# Fitting a nanobody to LptE

How can a binder cover a greasy patch when charges of both signs lie around it? Burying nonpolar surface is generally favorable, but a charged group that loses its water needs a partner in return. This is the problem at our site on LptE, a lipopolysaccharide-assembly lipoprotein from Gammaproteobacteria, and the binder is a 120-residue nanobody. Every structure and outcome here comes from computation, and none from measurement.

Target sequence: MHRHFIHYSSILGITCLLAACGFQLRGTGMAGASIPDAWKNMHLETASPNGEFSRAVTAQLAANGVTWTDREQADFDLVLGPERFEQRSLSVNSEARVAEYELTMSSEFSIADPSRKEIVPPTTVTVVKQMENDPRNATSKESEVRMLQGEMRTELAQQIMRRISFYAASIGPDSSQPDSKPQNSQPATK

Starting nanobody: QVQLQESGGGLVQAGGSLRLSCAASGSTVSDYIMGWYRQAPGKEREFVAGIRYDGSTDYADSVKGRFTISRDNDTVYLQMNSLKPEDTAVYYCAAASFGVKLKEEYVDYWGQGTQVTVSS

The predicted pose of the binder on its target:
């Protein structure tokens, strides 16, 4: 008797809390829309709209509520630079052969309004990874570099999405001319 | 690697016309924000006209309505009509891979320049 009553009271209490307050704002599906409606229509400005990096960026923002449109229908333009990739020797073994590489991928982005005024100034995003190398197996190196490039490209797209989401949240849903600049995020790999 | 080569400059009388060309090698022109800068003697280099990836164009106020930028796959053109003595300058082709507009600080590649002289 009391055990069933306690279970019913707990269930009813949880239901009332969900109905009585805006839990949606604290991590529910309603709060999962990280791009406000004022930013939902975007146009991509880039030299390589069909390149792997551009597709990674557009997919990431689309998954977070962005609809990609022609410039006439866009609330904002995402101006996206090319990916840049560097590989440099980090260490050598006792035979003076490369034992470790540092891989760096970077790009730039900005946000502009329909009049081509920069809303978000040019911002650099960077991913750095370390790769160990077996100098006796060059085929393994090439395969690993390609795999890491794919991962780094995805991580750059995620950084761009987070920066846009943070900036959009800091200026409010209706502002096309924000009072504050977005903070530069640190170049970081997770 | 992109290389830019201007041509079509010269001497022309005021009210006349010239057509500048900028041949690009090593890439397709539509992969860049392309445009023209000019520098008169003793003055700073200034923006003249730009054309973006999507073909949209921008002009300096001093040339709007008189100059027209256009492109094909490997060449950018500047049609200059109703030329004035103040249009006298060295004209530079420029290419940038990033930006909202063709800004001098984002130019990746410059041509060597072509002289345009407009006599009164």
């Amino acid at each position: 008797m009391h055990r069933h009553f306690i279970h019913y009271s707990s269930i009813l209490g949880i239901t009332c809390l969900l109905a009585a307050c805006g839990f949606q704002l604290r991590g529910t599906g309603m709060a999962g829309a990280s791009i406000p409606d004022a930013w939902k229509n975007m146009h991509l400005e880039t030299a390589s709209p069909n390149g792997e990096f551009s597709r990674a960026v557009t997919a990431q923002l689309a998954a977070n509520g962005v609809t990609w449109t022609d410039r006439e229908q866009a609330d904002f333009d995402l101006v996206l630079g090319p990916e840049r990739f560097e590989q440099r020797s980090l260490s050598v073994n006792s035979e003076a052969r490369v034992a470790e590489y540092e891989l760096t991928m970077s790009s730039e982005f900005s946000i502009a309004d329909p009049s081509r005024k920069e809303i978000v100034p040019p911002t650099t995003v960077t991913v750095v990874k370390q790769m160990e190398n077996d100098p006796r197996n060059a085929t393994s190196k090439e395969s690993e570099v390609r795999m890491l490039q794919g991962e780094m490209r995805t991580e750059l797209a995620q950084q761009i999405m987070r920066r846009i989401s943070f900036y959009a949240a800091s200026i409010g849903p209706d502002s096309s001319q924000p009072d504050s600049k977005p903070q530069n995020s640190q170049p970081a790999t997770k | 690697q992109v290389q830019l080569q201007e041509s079509g400059g010269g001497l022309v009388q005021a009210g006349g016309s010239l057509r500048l060309s900028c041949a690009a090698s090593g890439s397709t022109v539509s992969d860049y924000i392309m445009g023209w800068y000019r520098q008169a003697p003793g003055k700073e280099r200034e923006f003249v006209a730009g054309i973006r990836y999507d073909g949209s164009t921008d002009y300096a106020d001093s040339v709007k309505g008189r100059f027209t930028i256009s492109r094909d796959n490997d060449t950018v053109y500047l049609q200059m009509n109703s030329l004035k003595p103040e249009d006298t300058a060295v004209y530079y082709c420029a290419a940038a891979s990033f930006g909202v507009k063709l800004k001098e600080e984002y130019v990746d590649y410059w041509g060597q320049g072509t002289q345009v002289t407009v006599s009164s």

Numbering runs sequentially along each chain, without an antibody scheme. In the starting model, the binder's CDR3 sets Phe98 against target Val79, Leu80, Gly81, Glu108, Phe109 and Pro122, while its Lys103 pairs with target Glu118. In CDR2, Tyr53 lies on target Glu45, Thr46 and Ala47, Arg52 forms a salt bridge with target Glu45, and Ser56 hydrogen-bonds to target Arg116.

All changes are in the binder. Each variant is built on and compared with the baseline, the best design so far.

## Variant 1

Q: What happens when CDR3's Lys101 changes to Tyr?

A: The change is predicted to be deleterious. Both side chains only graze target Arg116, but the binder shifts. Its Asp58 gains a salt bridge with Arg116, its Ser97 leaves target Pro82, and its Arg52 approaches the like charge of target Arg71. The cost may come from this rearrangement. Lys101 stays.

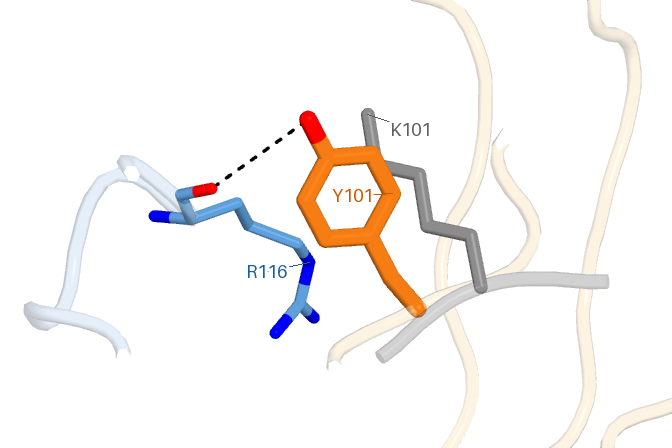
Lys101 to Tyr near target Arg116, with the old side chain gray, the new one orange and target residues blue. Each close-up shows one of several predicted models, with close polar atoms joined by dashes; some don't hold up in repeat predictions, and the text doesn't count them.

## Variant 2

Q: How does Tyr106 to Ile, also in CDR3, fare?

A: It is predicted to be neutral. Tyrosine rests on target Pro122, whereas isoleucine finds no lasting contact. Binder Asp54 gains a salt bridge with target Arg71, while Tyr53 loses target Glu45 and Ser97 loses target Pro82. The ring's contact seems dispensable, or else is compensated. The baseline is unchanged.

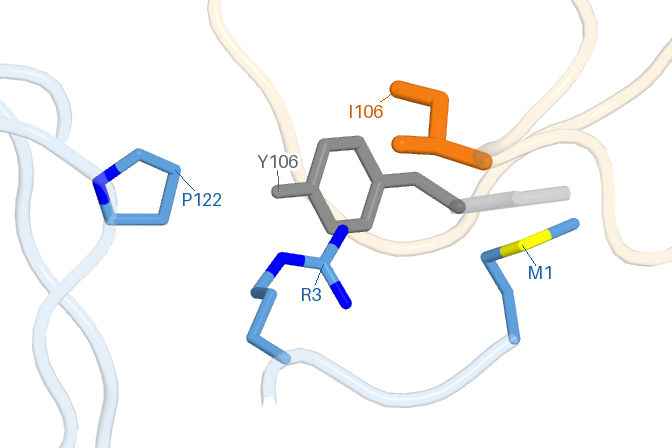
Tyr106 to Ile, with target Met1, Arg3 and Pro122.

## Variant 3

Q: What follows from Lys103 to Arg in CDR3?

A: Predicted affinity increases. Both residues form a salt bridge with target Glu118, and binder Val100 loses its contacts with target Ala112 and Arg116. The contacts alone do not explain the gain, though arginine's flat guanidinium group may engage the carboxylate better. Arg103 joins the baseline.

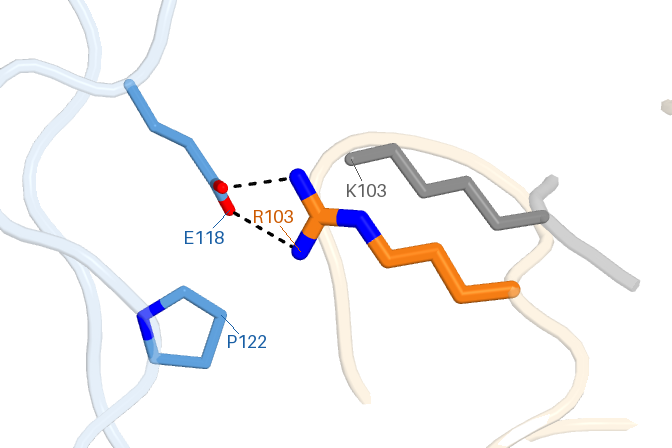
Lys103 to Arg, with target Glu118 and Pro122.

## Variant 4

Q: What does Ser97 to Thr do in CDR3?

A: The variant scores level with the baseline. Serine only brushes target Gly81 and Pro82, while threonine, with its extra methyl group, settles against Pro82. That small addition apparently counts for little, and Ser97 remains.

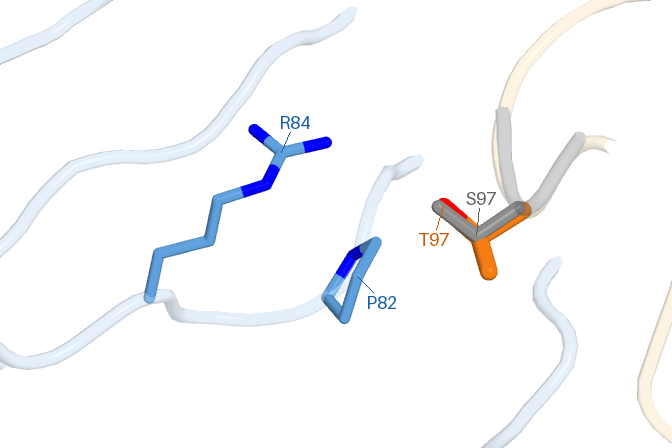
Ser97 to Thr, with target Pro82 and Arg84.

## Variant 5

Q: How does the design respond to Ser56 to Gln in CDR2?

A: Predicted affinity is about the same. Glutamine keeps the hydrogen bond to target Arg116 and also lies against that residue, and binder Asp31 reaches target Ala47. However, binder Asp54 loses the salt bridge it makes with Arg116 in this baseline, and Arg52 nears the positive charge of target Arg71. These effects may cancel. Ser56 is retained.

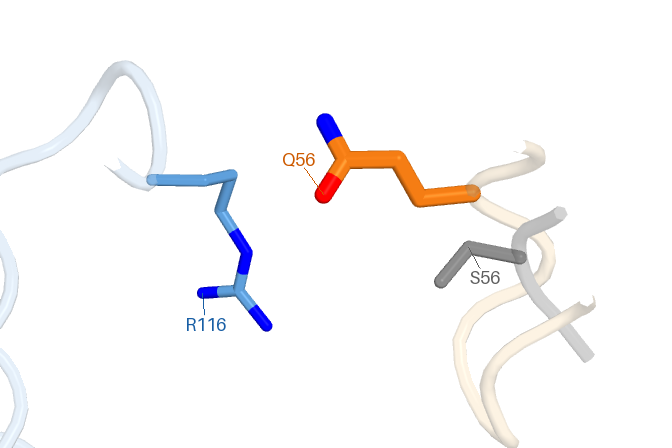
Ser56 to Gln beside target Arg116.

## Variant 6

Q: What is the effect of Arg103 to Met?

A: The variant comes out behind in the prediction. Methionine is long and flexible but uncharged, so the salt bridge with target Glu118 disappears. No stable contact replaces it, and the binder moves. Together with the lysine comparison, this suggests that positive charge matters here in this baseline. Arg103 stays.

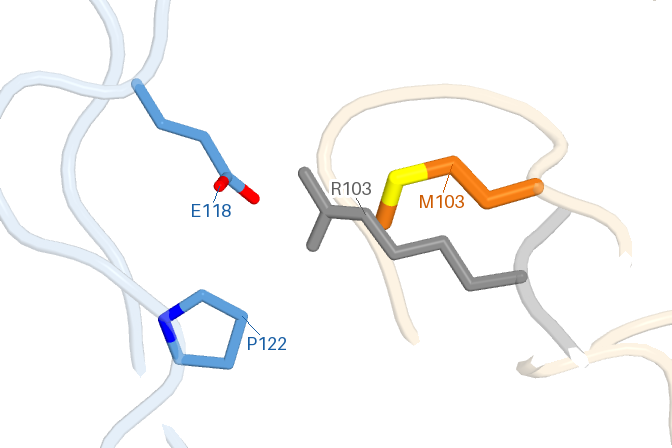
Arg103 to Met, with target Glu118 and Pro122.

## Variant 7

Q: What happens with Phe98 to Met in CDR3?

A: Predicted affinity decreases sharply. Phenylalanine covers the target patch formed by Val79, Leu80, Gly81, Glu108, Phe109 and Pro122. With methionine, the binder cannot be placed reliably, so there are no new contacts to read. Hydrophobicity alone seems insufficient, and the patch probably needs a broad, rigid ring. Phe98 is kept.

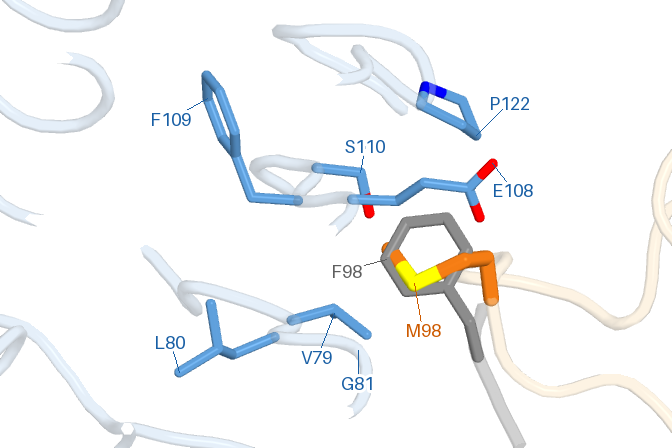
Phe98 to Met, with target Val79, Leu80, Gly81, Glu108, Phe109, Ser110 and Pro122.

## Variant 8

Q: How do Asp54 to Val in CDR2 and Phe98 to His fare together?

A: The pair is predicted to be strongly deleterious, and the modelled arrangement becomes uncertain. Valine cannot reproduce Asp54's salt bridge with target Arg116, and histidine offers a smaller, more polar ring to the largely nonpolar patch. Either change could be responsible, although the methionine result makes position 98 a suspect. Neither is adopted.

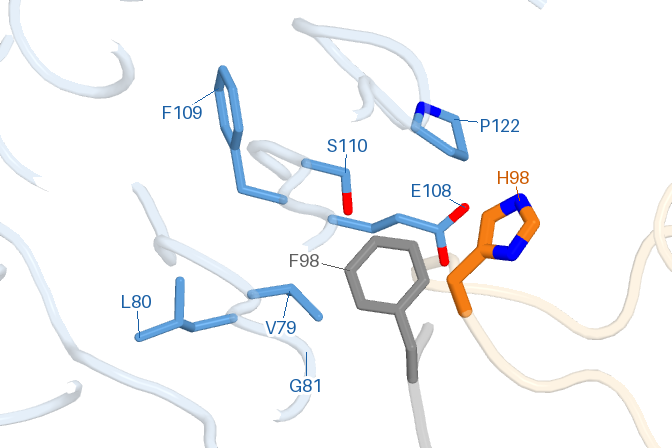
Phe98 to His, with target Val79, Leu80, Gly81, Glu108, Phe109, Ser110 and Pro122.

## Variant 9

Q: What comes of combining Tyr53 to Trp in CDR2 with Ser97 to Thr?

A: This variant scores above the baseline. Tyr53 touches target Thr46 and Ala47 in the baseline, and tryptophan extends the coverage to Glu45. Thr97 again meets target Pro82. Because threonine alone was neutral on the same baseline, the larger indole ring is the likely source of the gain, although the two could cooperate. Both changes are carried forward.

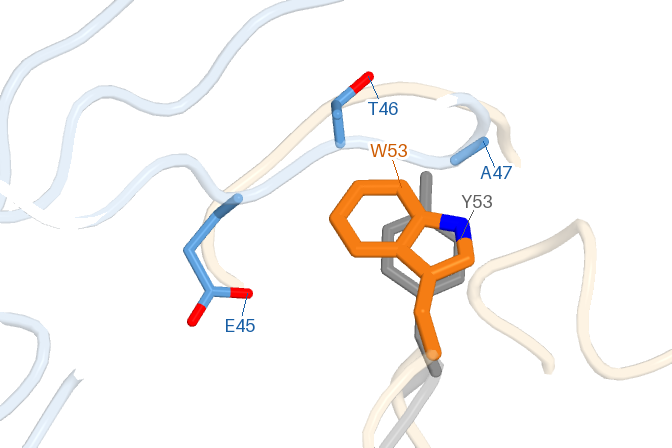
Tyr53 to Trp, with target Glu45, Thr46 and Ala47.

## Variant 10

Q: What about Trp53 to Lys together with Gly99 to Glu in CDR3?

A: The variant falls far behind in the prediction, with no dependable placement of the binder. Lysine gives up the flat surface that tryptophan presents to target Glu45, Thr46 and Ala47. Glutamate adds bulk and charge beside Phe98, where glycine only skims target Val79. Both are plausible costs, and this variant cannot separate them. The baseline stands.

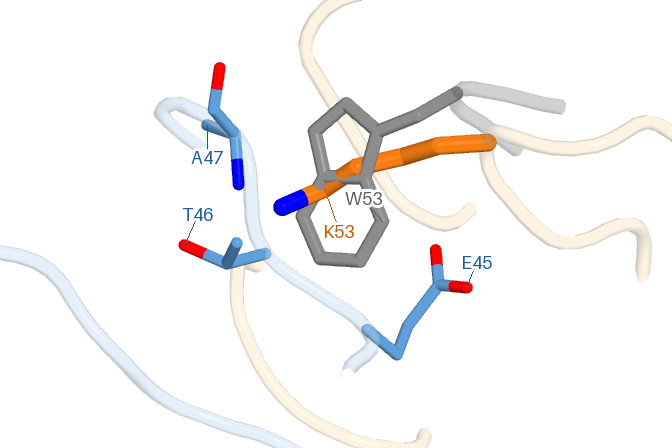
Trp53 to Lys, with target Glu45, Thr46 and Ala47.

## Variant 11

Q: How does Thr97 to Ser fare alongside Val100 to Tyr in CDR3?

A: It scores below the baseline. Serine preserves the contact with target Pro82. Val100 touches target Glu118, whereas tyrosine spreads over target Glu45, Asp77, Val79, Ala112 and Arg116 and hydrogen-bonds to Asp77. Meanwhile, binder Arg52 loses its hold on Arg116.

A wider footprint is therefore no guarantee of improvement. Serine and threonine were interchangeable earlier, which points toward tyrosine as the cause without isolating it. Both changes are dropped.

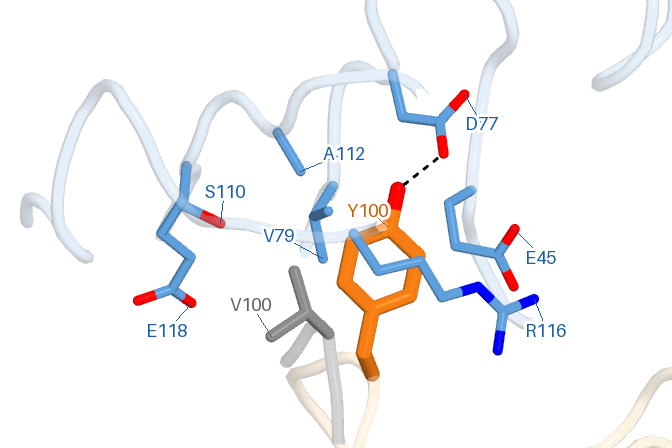
Val100 to Tyr, with target Glu45, Asp77, Val79, Ser110, Ala112, Arg116 and Glu118.

## Variant 12

Q: What does Val100 to Trp do by itself?

A: Predicted affinity decreases greatly. Tryptophan trades valine's contact with target Glu118 for Val79 and Arg116. CDR2 then loses its links to Arg116: the packing of Arg52, the salt bridge from Asp54 and the hydrogen bond from Ser56. As with tyrosine, a large ring here appears to compete with CDR2 for that arginine. Val100 remains.

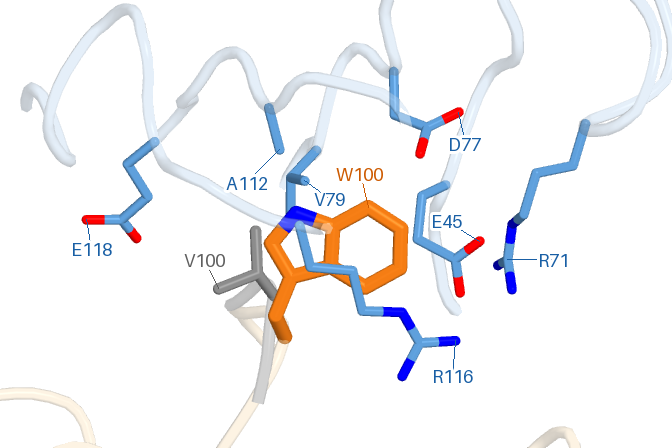
Val100 to Trp, with target Glu45, Arg71, Asp77, Val79, Ala112, Arg116 and Glu118.

## Variant 13

Q: What is the result of Thr97 to Tyr?

A: The change is predicted to be neutral. Tyrosine keeps the contact with target Pro82 and reaches Ala47, while binder Asp108 gains a salt bridge with target Arg84. These additions bring no clear benefit, suggesting that position 97 has room to spare and little preference among the residues tried. Thr97 stays.

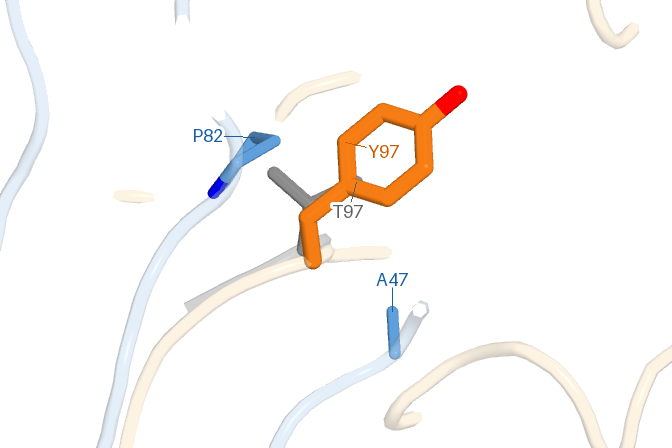
Thr97 to Tyr, with target Ala47 and Pro82.

## Variant 14

Q: What happens when Tyr106 changes to Arg?

A: The change is predicted to be beneficial. The ring's contact with target Pro122 gives way to a salt bridge with target Glu108, and the binder repositions. Trp53 reaches target Val79, Val100 regains target Ala112, and Thr97 exchanges its contact with target Pro82 for a hydrogen bond to Arg84. Arg103 loses its salt bridge with target Glu118.

Since isoleucine at 106 was neutral on an earlier baseline, the gain probably reflects the new charge pair and the accompanying shift, more than removal of the ring. Arg106 enters the baseline.

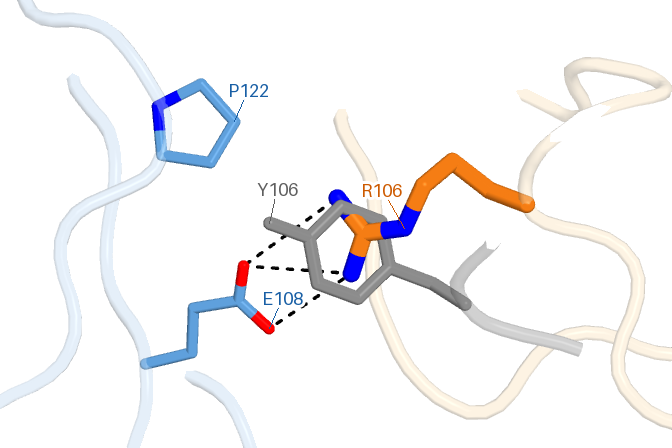
Tyr106 to Arg, with target Glu108 and Pro122.

## Variant 15

Q: How does Ser56 to Gln fare on this baseline?

A: It scores far below the baseline. Serine hydrogen-bonds to target Arg116, but with glutamine no trustworthy complex emerges. The same change was neutral before Trp53, Thr97 and Arg106 arrived. The shifted binder may leave less room for a long side chain, though there are no contacts to confirm this. Ser56 is kept.

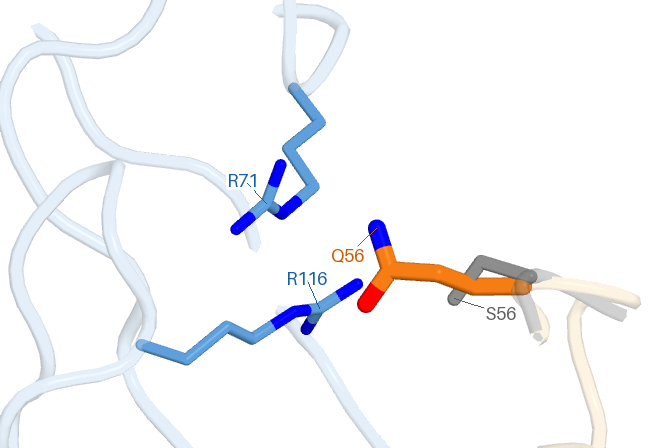
Ser56 to Gln, laid onto the earlier design's pose, with target Arg71 and Arg116.

## The resulting design

The best design is variant 14, which carries Tyr53 to Trp, Ser97 to Thr, Lys103 to Arg and Tyr106 to Arg. It comes out far ahead of the start in the prediction, and its modelled interface is moderately confident.

Final nanobody: QVQLQESGGGLVQAGGSLRLSCAASGSTVSDYIMGWYRQAPGKEREFVAGIRWDGSTDYADSVKGRFTISRDNDTVYLQMNSLKPEDTAVYYCAAATFGVKLREERVDYWGQGTQVTVSS

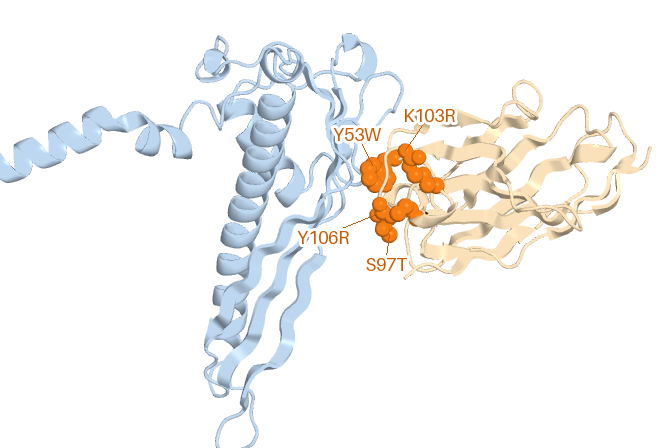
The whole final complex, with the target pale blue, the binder pale orange and side chains that differ from the start as orange spheres.

## What LptE wants from a binder

The predictions favor aromatic anchors: Phe98 on the target patch around Val79, Phe109 and Pro122, and Trp53 across target Glu45, Thr46 and Ala47. They also favor positive charge facing the target's glutamates. Arg106 pairs with Glu108, while Arg103 helped when paired with Glu118, although that bridge is absent from the final model.

Near target Arg116, the predictions favor compact side chains, with Ser56 supplying a hydrogen bond and Val100 leaving room for CDR2. Position 97 is more permissive, accepting Ser, Thr or Tyr on the baselines tested.

They argue against replacing Phe98, putting a large ring at 100, introducing Tyr at 101, or combining Lys53 with Glu99. They also caution against assuming that a tolerated change, such as Gln56, stays tolerated once the rest of the interface has moved.